The target is the Na+-translocating membrane potential-generating system MpsC domain-containing protein from Bacillota.

Target sequence: MTHERMKVIKIVNELLSYFFMHHIVDVQIDVQYGKQHVVITIVGQIDQKPDDVDELYHLLNAERQVEYEDYYWSLLGEHRNHFELNLLGSLVDKGEVSYKDKHLTVKVYRARD

Starting nanobody, numbered sequentially along the chain: EVQLLESGGGEVQPGGSLRLSCAASGFTVSDYFMHWYRQAPGKQREWVSTITYSGDTHYAESVKGRFTISRDNAKNTLYLQMSSLRAEDTAVYYCARDSRRRPEIDVWGQGTLVTVKP

The two are predicted to dock like this:
Amino acid sequence: MTHERMKVIKIVNELLSYFFMHHIVDVQIDVQYGKQHVVITIVGQIDQKPDDVDELYHLLNAERQVEYEDYYWSLLGEHRNHFELNLLGSLVDKGEVSYKDKHLTVKVYRARD
Amino acid sequence: EVQLLESGGGEVQPGGSLRLSCAASGFTVSDYFMHWYRQAPGKQREWVSTITYSGDTHYAESVKGRFTISRDNAKNTLYLQMSSLRAEDTAVYYCARDSRRRPEIDVWGQGTLVTVKP
Repeated sequence: MTHERMKVIKIVNELLSYFFMHHIVDVQIDVQYGKQHVVITIVGQIDQKPDDVDELYHLLNAERQVEYEDYYWSLLGEHRNHFELNLLGSLVDKGEVSYKDKHLTVKVYRARD
Repeated sequence: EVQLLESGGGEVQPGGSLRLSCAASGFTVSDYFMHWYRQAPGKQREWVSTITYSGDTHYAESVKGRFTISRDNAKNTLYLQMSSLRAEDTAVYYCARDSRRRPEIDVWGQGTLVTVKP
């Protein structure tokens, strides 16, 4: 399994952790390999919009620090330790967070080579 | 040729309203995150608002509740509806395109001046 696919798996894990933190357990996850991006979408139902949606949005769209991405990946490959939301931001290039009709959708984009 | 052309700036009294337009050519507006920025005299350019691929909108705290970003995909045009204008809103307003690959502005418009008279 390539290092890039392992990063995609990590993104899925962090997205799922975010949803579980908000007690959203029934989710749909979609992974699409496009020409320019891998696109990962997670959707789940929640009665009210989470209060940290704006914070998540800004985290997902912060400028990615590529040098820290490679460093953290090398540390995490065989180690341990539960990830915080900051790792998710370091692995994705852009994100959308929307809440409509009791559904929370997070869609994230990671550029391909 | 990719271009962004802002219009709709002008002079307005405090409490007044203006609508800015940004005509895009050479690309489809809804394929990109699109932003408004502004730069007051002697200050650094600051983010004002964003509309995402899906049409979700985000605002700087200083304009929340007073400004509305929108787009018209048929006209390929981005808008900023400004209301309850204040003297501190005086600035050159820029429309900006975020790159698709990473969070980075890759196209800037030339700007349109908004002046809120004291």

All structures and binding effects here are computed estimates that only experiments could confirm.

The first variant is Arg102Met, at a CDR3 residue that only grazes target Asp93 and Lys94. This binder is predicted to bind far less avidly than the starting design, which remains the working design. No reliable complex emerges. Arginine's faint contacts do not explain so large a loss.

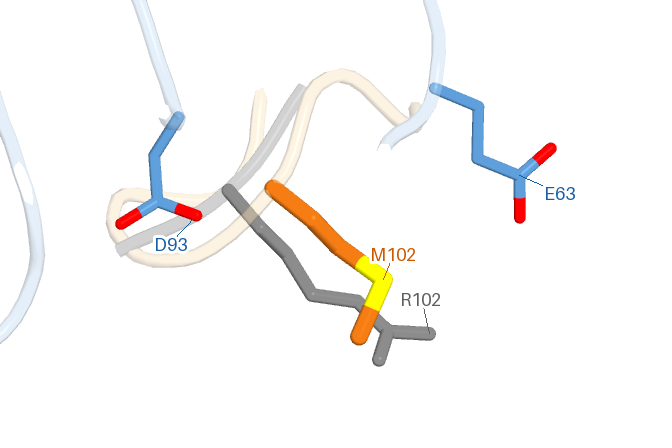
Arg102Met near target Glu63 and Asp93, with the old side chain gray, the new one orange and target residues blue. Each close-up shows one of several predicted models, with close polar atoms joined by dashes; only those that persist from model to model count as bonds in the text.

Arg100Glu/Arg101Asp reverses neighboring charges in CDR3. Arg100 rests against target His37 and makes a backbone hydrogen bond to it, while Arg101 touches target Ala111, hydrogen-bonds to the Arg112 backbone and forms a salt bridge with Asp113. In the prediction, this mutant looks like a step backward. Glu100 keeps just the backbone bond, and Asp101 merely brushes target His37 and Asp93. Binder Tyr53 gains a hydrogen bond to target Lys94 and binder Lys64 a salt bridge to target Asp54, but binder Pro103 leaves target Glu63. Losing the reach of Arg101 is a plausible cost, though the mutations cannot be separated.

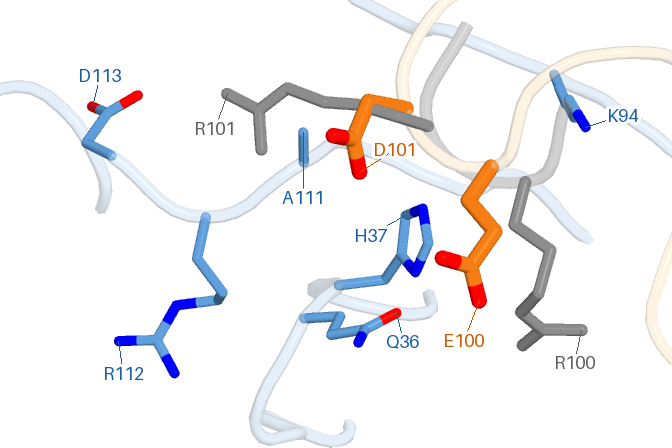
Arg100Glu/Arg101Asp with target His37, Ala111, Arg112 and Asp113.

Phe33Trp enlarges a CDR1 ring that lies against target Glu96. The variant is expected to bind far less tightly than the working design. Its placement on the target is uncertain, possibly because the larger indole does not fit the space.

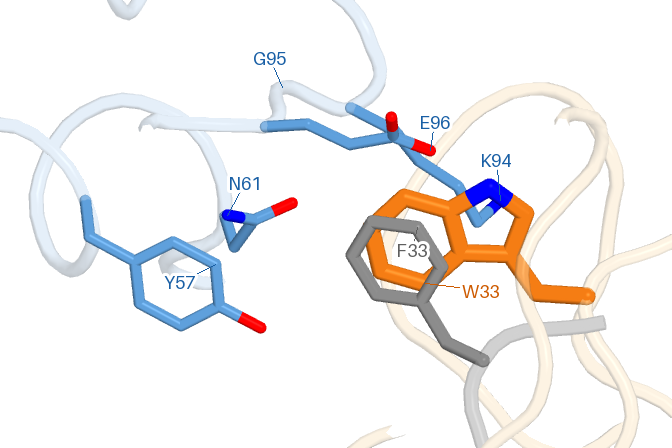
Phe33Trp beside target Lys94, Gly95 and Glu96.

Phe33Tyr adds only a hydroxyl to that ring next to target Glu96. By computation, this binder should bind less avidly than the working design. Tyr33 touches target Lys94 and hydrogen-bonds to the Gly95 backbone, but gives up Glu96. The new bond may not repay the cost of taking a hydroxyl out of water.

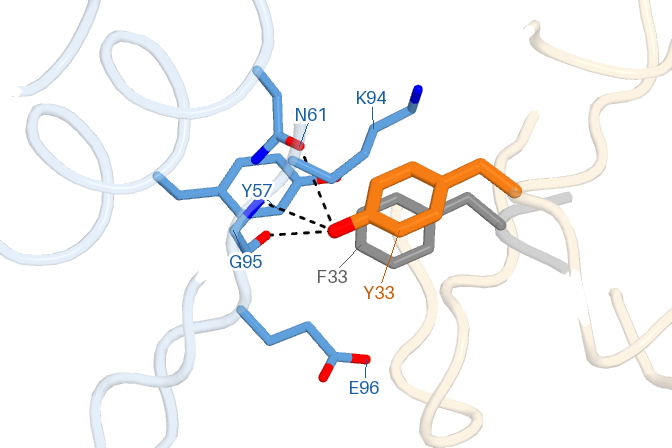
Phe33Tyr with target Tyr57, Lys94, Gly95 and Glu96.

Arg101Asp/Pro103Tyr replaces the arginine that reaches target Ala111, Arg112 and Asp113, and the CDR3 proline that nestles against target Asn61, Ala62, Glu63 and Asp93. As modelled, the mutant looks like a setback. Asp101 only skims target His37 and Asp93, and Tyr103 retains just Asn61, although binder Lys64 again pairs with target Asp54. Both mutated sites lose contact, so either could be responsible.

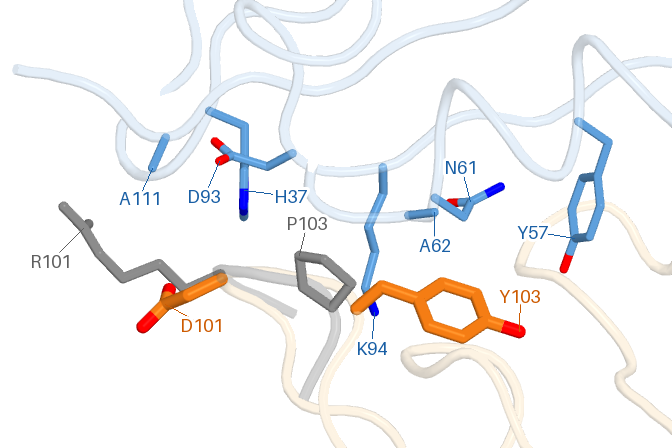
Arg101Asp/Pro103Tyr among target His37, Asn61, Asp93 and Ala111.

Phe33Ser swaps the ring against target Glu96 for a small polar group. Taken alone, it is predicted to make binding much weaker than in the working design. No dependable binding mode is found. With tryptophan, tyrosine and serine all falling short, the site seems to suit a nonpolar ring of phenylalanine's size.

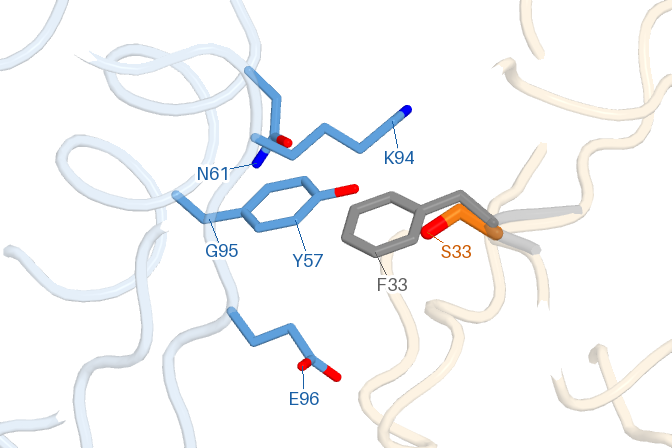
Phe33Ser overlaid on the earlier design's pose, near target Lys94, Gly95 and Glu96.

Arg100Ile puts a branched hydrocarbon where arginine leans on target His37 and bonds to it through the backbone. This binder is predicted to bind more avidly than the working design. Ile100 preserves the backbone bond and settles against target Gln36, while binder Tyr53 gains a hydrogen bond to target Lys94. A backbone bond needs no charged side chain, and a compact nonpolar one may fit this spot better. Arg100Ile is carried forward as the working design.

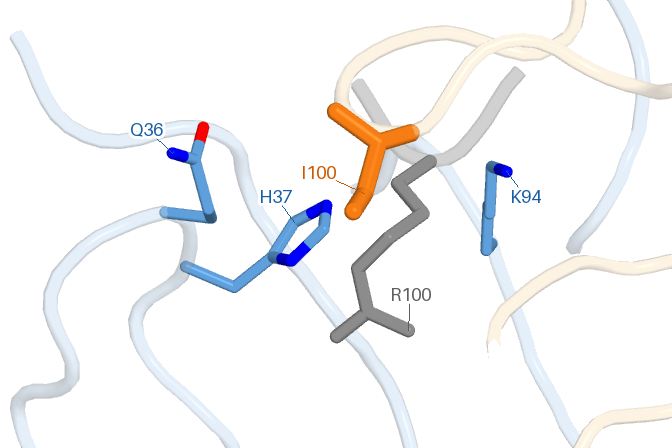
Arg100Ile with target Gln36, His37 and Lys94.

His58Val/Arg101Asp alters a CDR2 histidine touching target Tyr57, along with the arginine that contacts target Ala111 and the Arg112 backbone. The computed mutant looks like a large step backward, and it cannot be placed with confidence. Shortening both side chains may remove support from separate parts of the interface, but their shares are unknown.

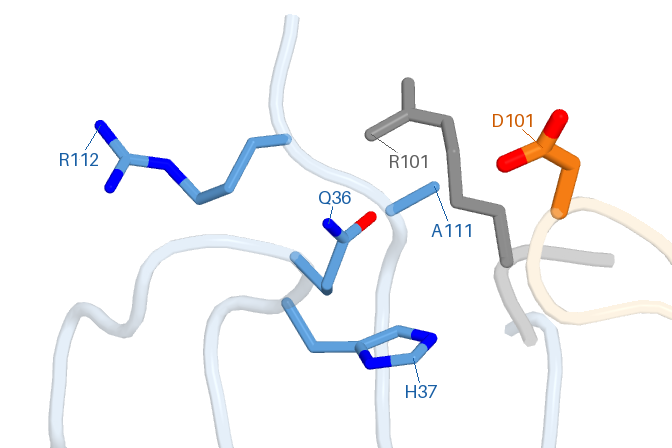
Arg101Asp overlaid on the earlier design's pose, near target His37, Ala111 and Arg112.

Arg102Asp reverses a positive charge that, in the working design, sits close to target Arg64. On its own, the variant may well bind about as tightly as the working design, according to the prediction. Asp102 makes a backbone hydrogen bond to target Lys94 but lies near the negative Asp93. Binder Tyr53 and Ile100 gain contact with target His37, and binder Asp98 with target Lys94. Meanwhile binder Phe33 leaves target Glu96, framework Trp47 leaves the target's His58, and Tyr53 loses its bond to Lys94. One repulsion seems to be traded for another, and the mutation is not kept.

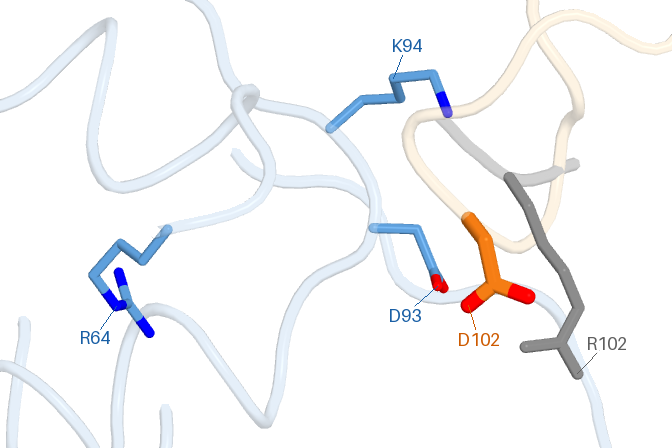
Arg102Asp with target Arg64, Asp93 and Lys94.

Phe33Trp is now tried alongside Ile100, where the phenylalanine touches target Lys94 and Glu96. This binder is expected to bind far less avidly than the working design. Again no trustworthy complex forms, which suggests that the change in CDR3 makes no extra room for an indole.

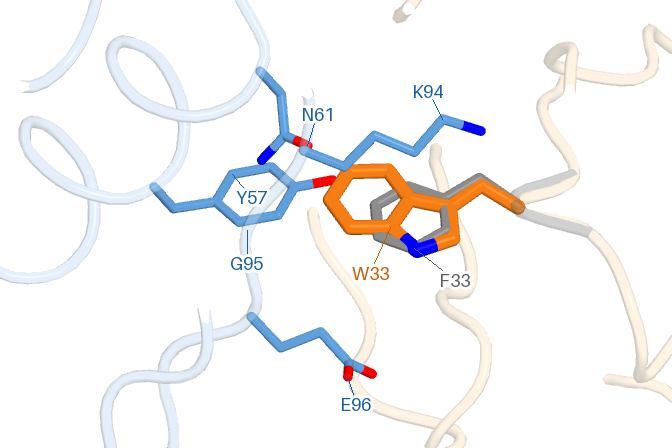
Phe33Trp overlaid on the earlier design's pose, with target Asn61, Lys94 and Glu96.

Thr52Val/Tyr53Arg changes adjacent CDR2 residues. Thr52 touches target Tyr57 and Glu96 and hydrogen-bonds to the latter. Tyr53 lies against target Lys94, Glu96 and Tyr109, with a hydrogen bond to Lys94 and a backbone bond to Glu96. In the model, this mutant looks like a major setback, with no well-defined position on the target. Valine lacks threonine's hydroxyl, and arginine would bring a positive charge toward Lys94, so either could be disruptive.

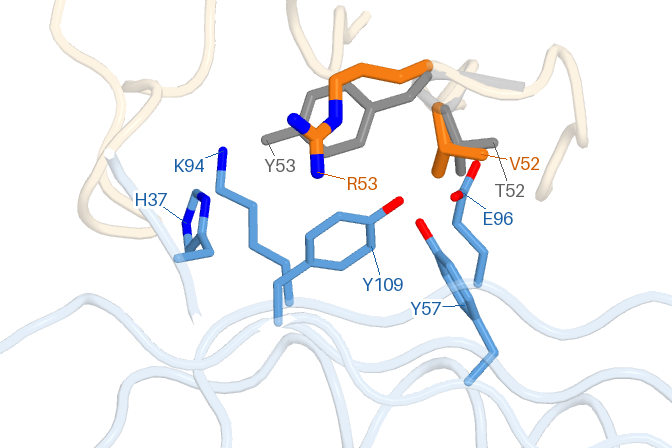
Thr52Val/Tyr53Arg overlaid on the earlier design's pose, with target Tyr57, Lys94, Glu96 and Tyr109.

His58Trp/Arg102Tyr replaces the histidine against target Tyr57 and the arginine near target Arg64. Together, the mutations are predicted to leave binding about as tight as in the working design. Trp58 spreads over target Val53, Asp54, Tyr57 and Val97, and Tyr102 meets target Ala111. The contacts do not explain why this broader coverage brings no gain. Neither mutation is kept.

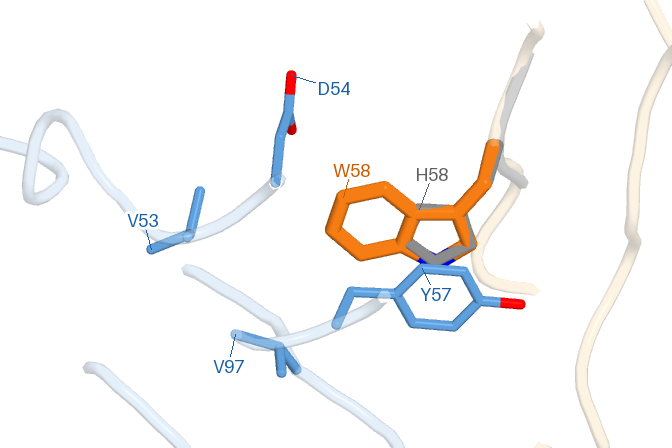
His58Trp with target Val53, Asp54, Tyr57 and Val97.

Phe33Gln/Pro103Asn substitutes amides for the ring on target Lys94 and Glu96 and for the proline on target Asn61, Ala62, Glu63 and Asp93. By computation, this binder should bind much less avidly than the working design. Its new contacts cannot be read reliably. Losing phenylalanine is a likely contributor, given the single mutations there, though asparagine may add to the cost.

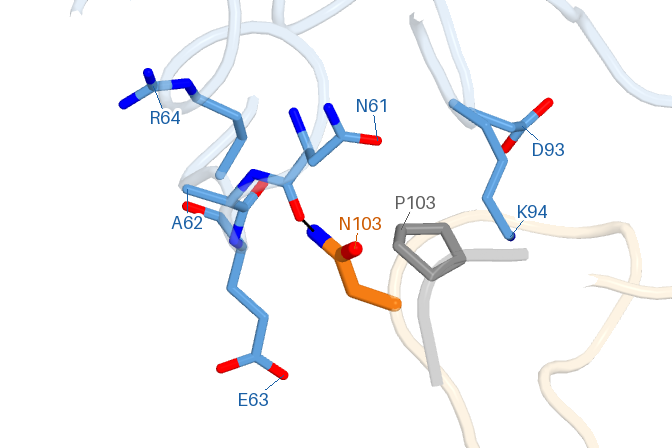
Pro103Asn among target Asn61, Ala62, Glu63 and Asp93.

Thr50Ser/Ser99Thr takes a methyl from a CDR2 residue that grazes target Tyr57 and adds one to a CDR3 residue with a backbone hydrogen bond to target Lys94. The modelled mutant looks like a long step backward, and no convincing complex results. Branching at position 99 might disturb the backbone bond, or Thr50 might support the nanobody's own structure.

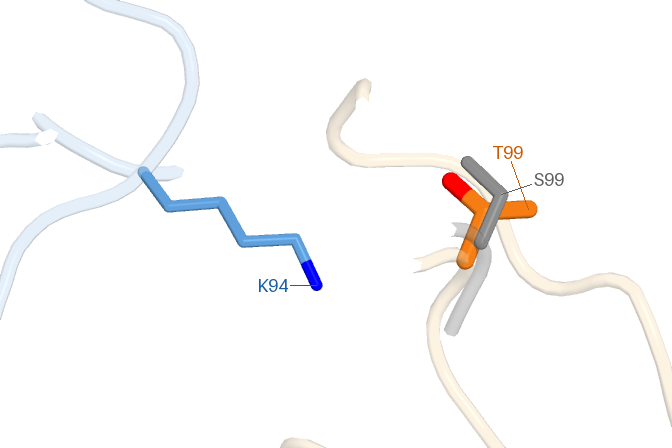
Ser99Thr beside target Lys94.

Ser99Gly/Arg101Asn changes that serine bonded to target Lys94 and the arginine on target Ala111 and Arg112. The variant is predicted to bind less tightly than the working design. Gly99 keeps the backbone bond, but Asn101 only brushes target Asp93 and Ala111. Binder Tyr53 loses its bond to target Lys94, and binder Pro103 its contact with target Asp93. The shorter reach at position 101 may be the cause, although glycine could also loosen the loop.

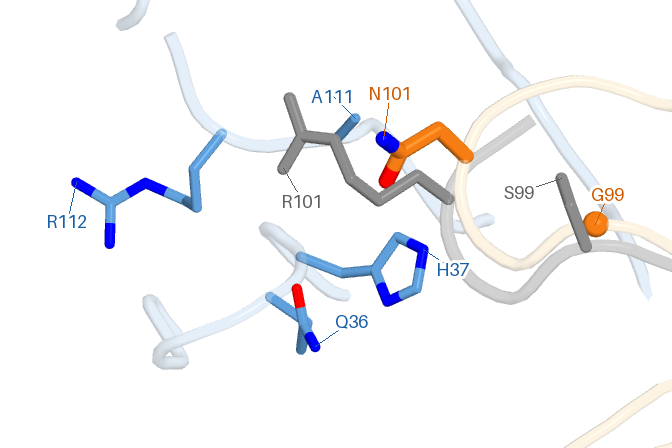
Ser99Gly/Arg101Asn with target Gln36, His37, Ala111 and Arg112.

Ser99Pro changes only the residue whose backbone bonds to target Lys94. This binder is expected to bind far less avidly than the working design, and its orientation on the target is unresolved. Proline has no amide hydrogen and restricts backbone angles, so it probably upsets the bond or the loop shape behind it.

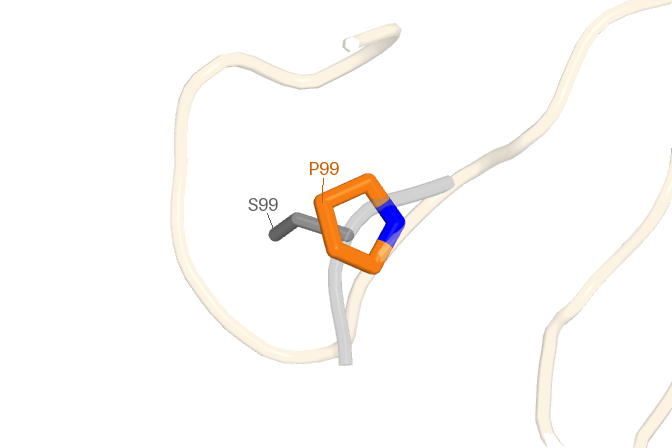
A close-up of Ser99Pro in the binder.

Tyr53Glu puts an acid in place of the ring that contacts target Lys94, Glu96 and Tyr109. In the prediction, this mutant looks like a severe setback, with no credible bound arrangement. Glutamate could in principle pair with Lys94, but it gives up the broad aromatic surface and is probably repelled by Glu96.

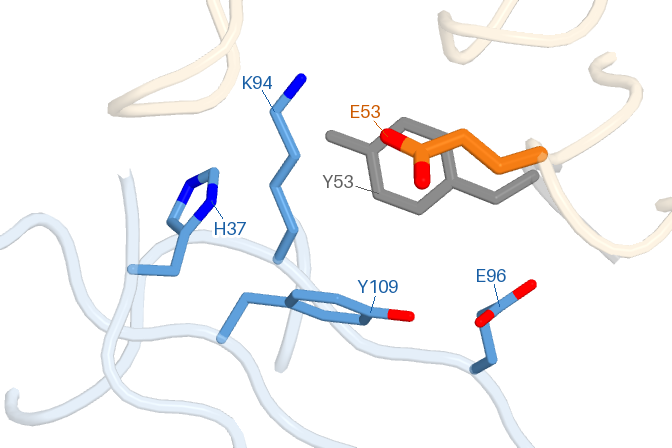
Tyr53Glu overlaid on the earlier design's pose, with target His37, Lys94, Glu96 and Tyr109.

Arg102Lys/Pro103His replaces the arginine near target Arg64 and the proline against target Asn61, Ala62, Glu63 and Asp93. Taken together, the mutations are predicted to give tighter binding than the working design. The new residues touch the target only lightly, Lys102 at Glu63, Asp93 and Lys94, and His103 at Asn61, Glu63 and Lys94. Binder Tyr53 and Ile100 gain contact with target His37, and binder Asp98 with target Lys94, while binder Phe33, Trp47 and Thr52 leave target Glu96, His58 and Tyr57, respectively. Eased repulsion from Arg64 and a resettled loop may help, but Arg102Asp gains the same contacts elsewhere without benefit, so the explanation is incomplete. Neither mutation can be credited alone, and both are carried forward.

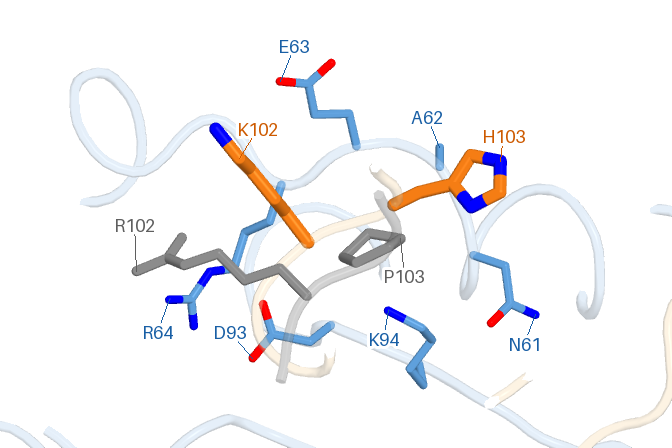
Arg102Lys/Pro103His among target Asn61, Glu63, Arg64, Asp93 and Lys94.

The best design overall is Arg100Ile/Arg102Lys/Pro103His. It has a confidently modelled interface and is predicted to bind far better than the starting nanobody.

Final sequence: EVQLLESGGGEVQPGGSLRLSCAASGFTVSDYFMHWYRQAPGKQREWVSTITYSGDTHYAESVKGRFTISRDNAKNTLYLQMSSLRAEDTAVYYCARDSIRKHEIDVWGQGTLVTVKP

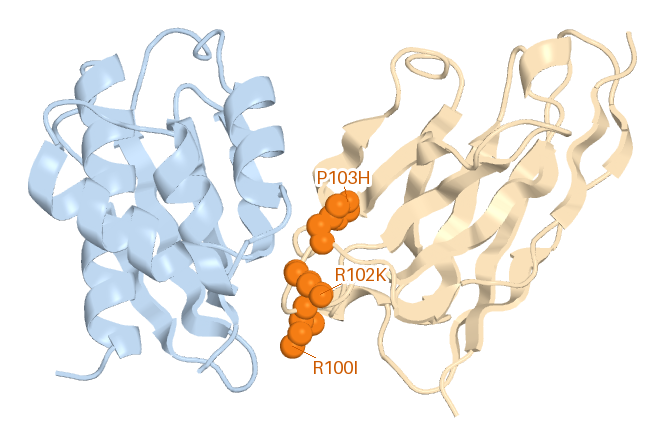
The whole final complex, with the target pale blue, the binder pale orange and the side chains of Ile100, Lys102 and His103 as orange spheres.

The predictions favor a binder that holds the target strand bearing Lys94 and Glu96 from all its CDRs. Binder Thr52 and Ser54 offer small hydroxyl side chains and hydrogen bonds to Glu96. Binder Asp98 supplies an acid for a salt bridge with Lys94, and Ser99 adds a backbone bond. Around these polar contacts, the favored binder residues are phenylalanine at 33, against target Lys94, and tyrosine at 53, against target His37, Lys94 and Tyr109.

Further out, they favor nonpolar isoleucine at 100 beside target His37, a ring at 58 against target Tyr57, and lysine with histidine at 102 and 103. The long arginine at 101, reaching target Ala111, appears worth keeping, although it is only ever replaced along with another residue.

They disfavor a larger or more polar residue at 33, an acid at 53, proline at 99 and methionine at 102, as well as the pairs Thr52Val/Tyr53Arg and Thr50Ser/Ser99Thr. An extra hydrogen bond or a wider footprint does not by itself improve predicted binding. The gains come from adjusting CDR3 while keeping the residues that hold the target strand.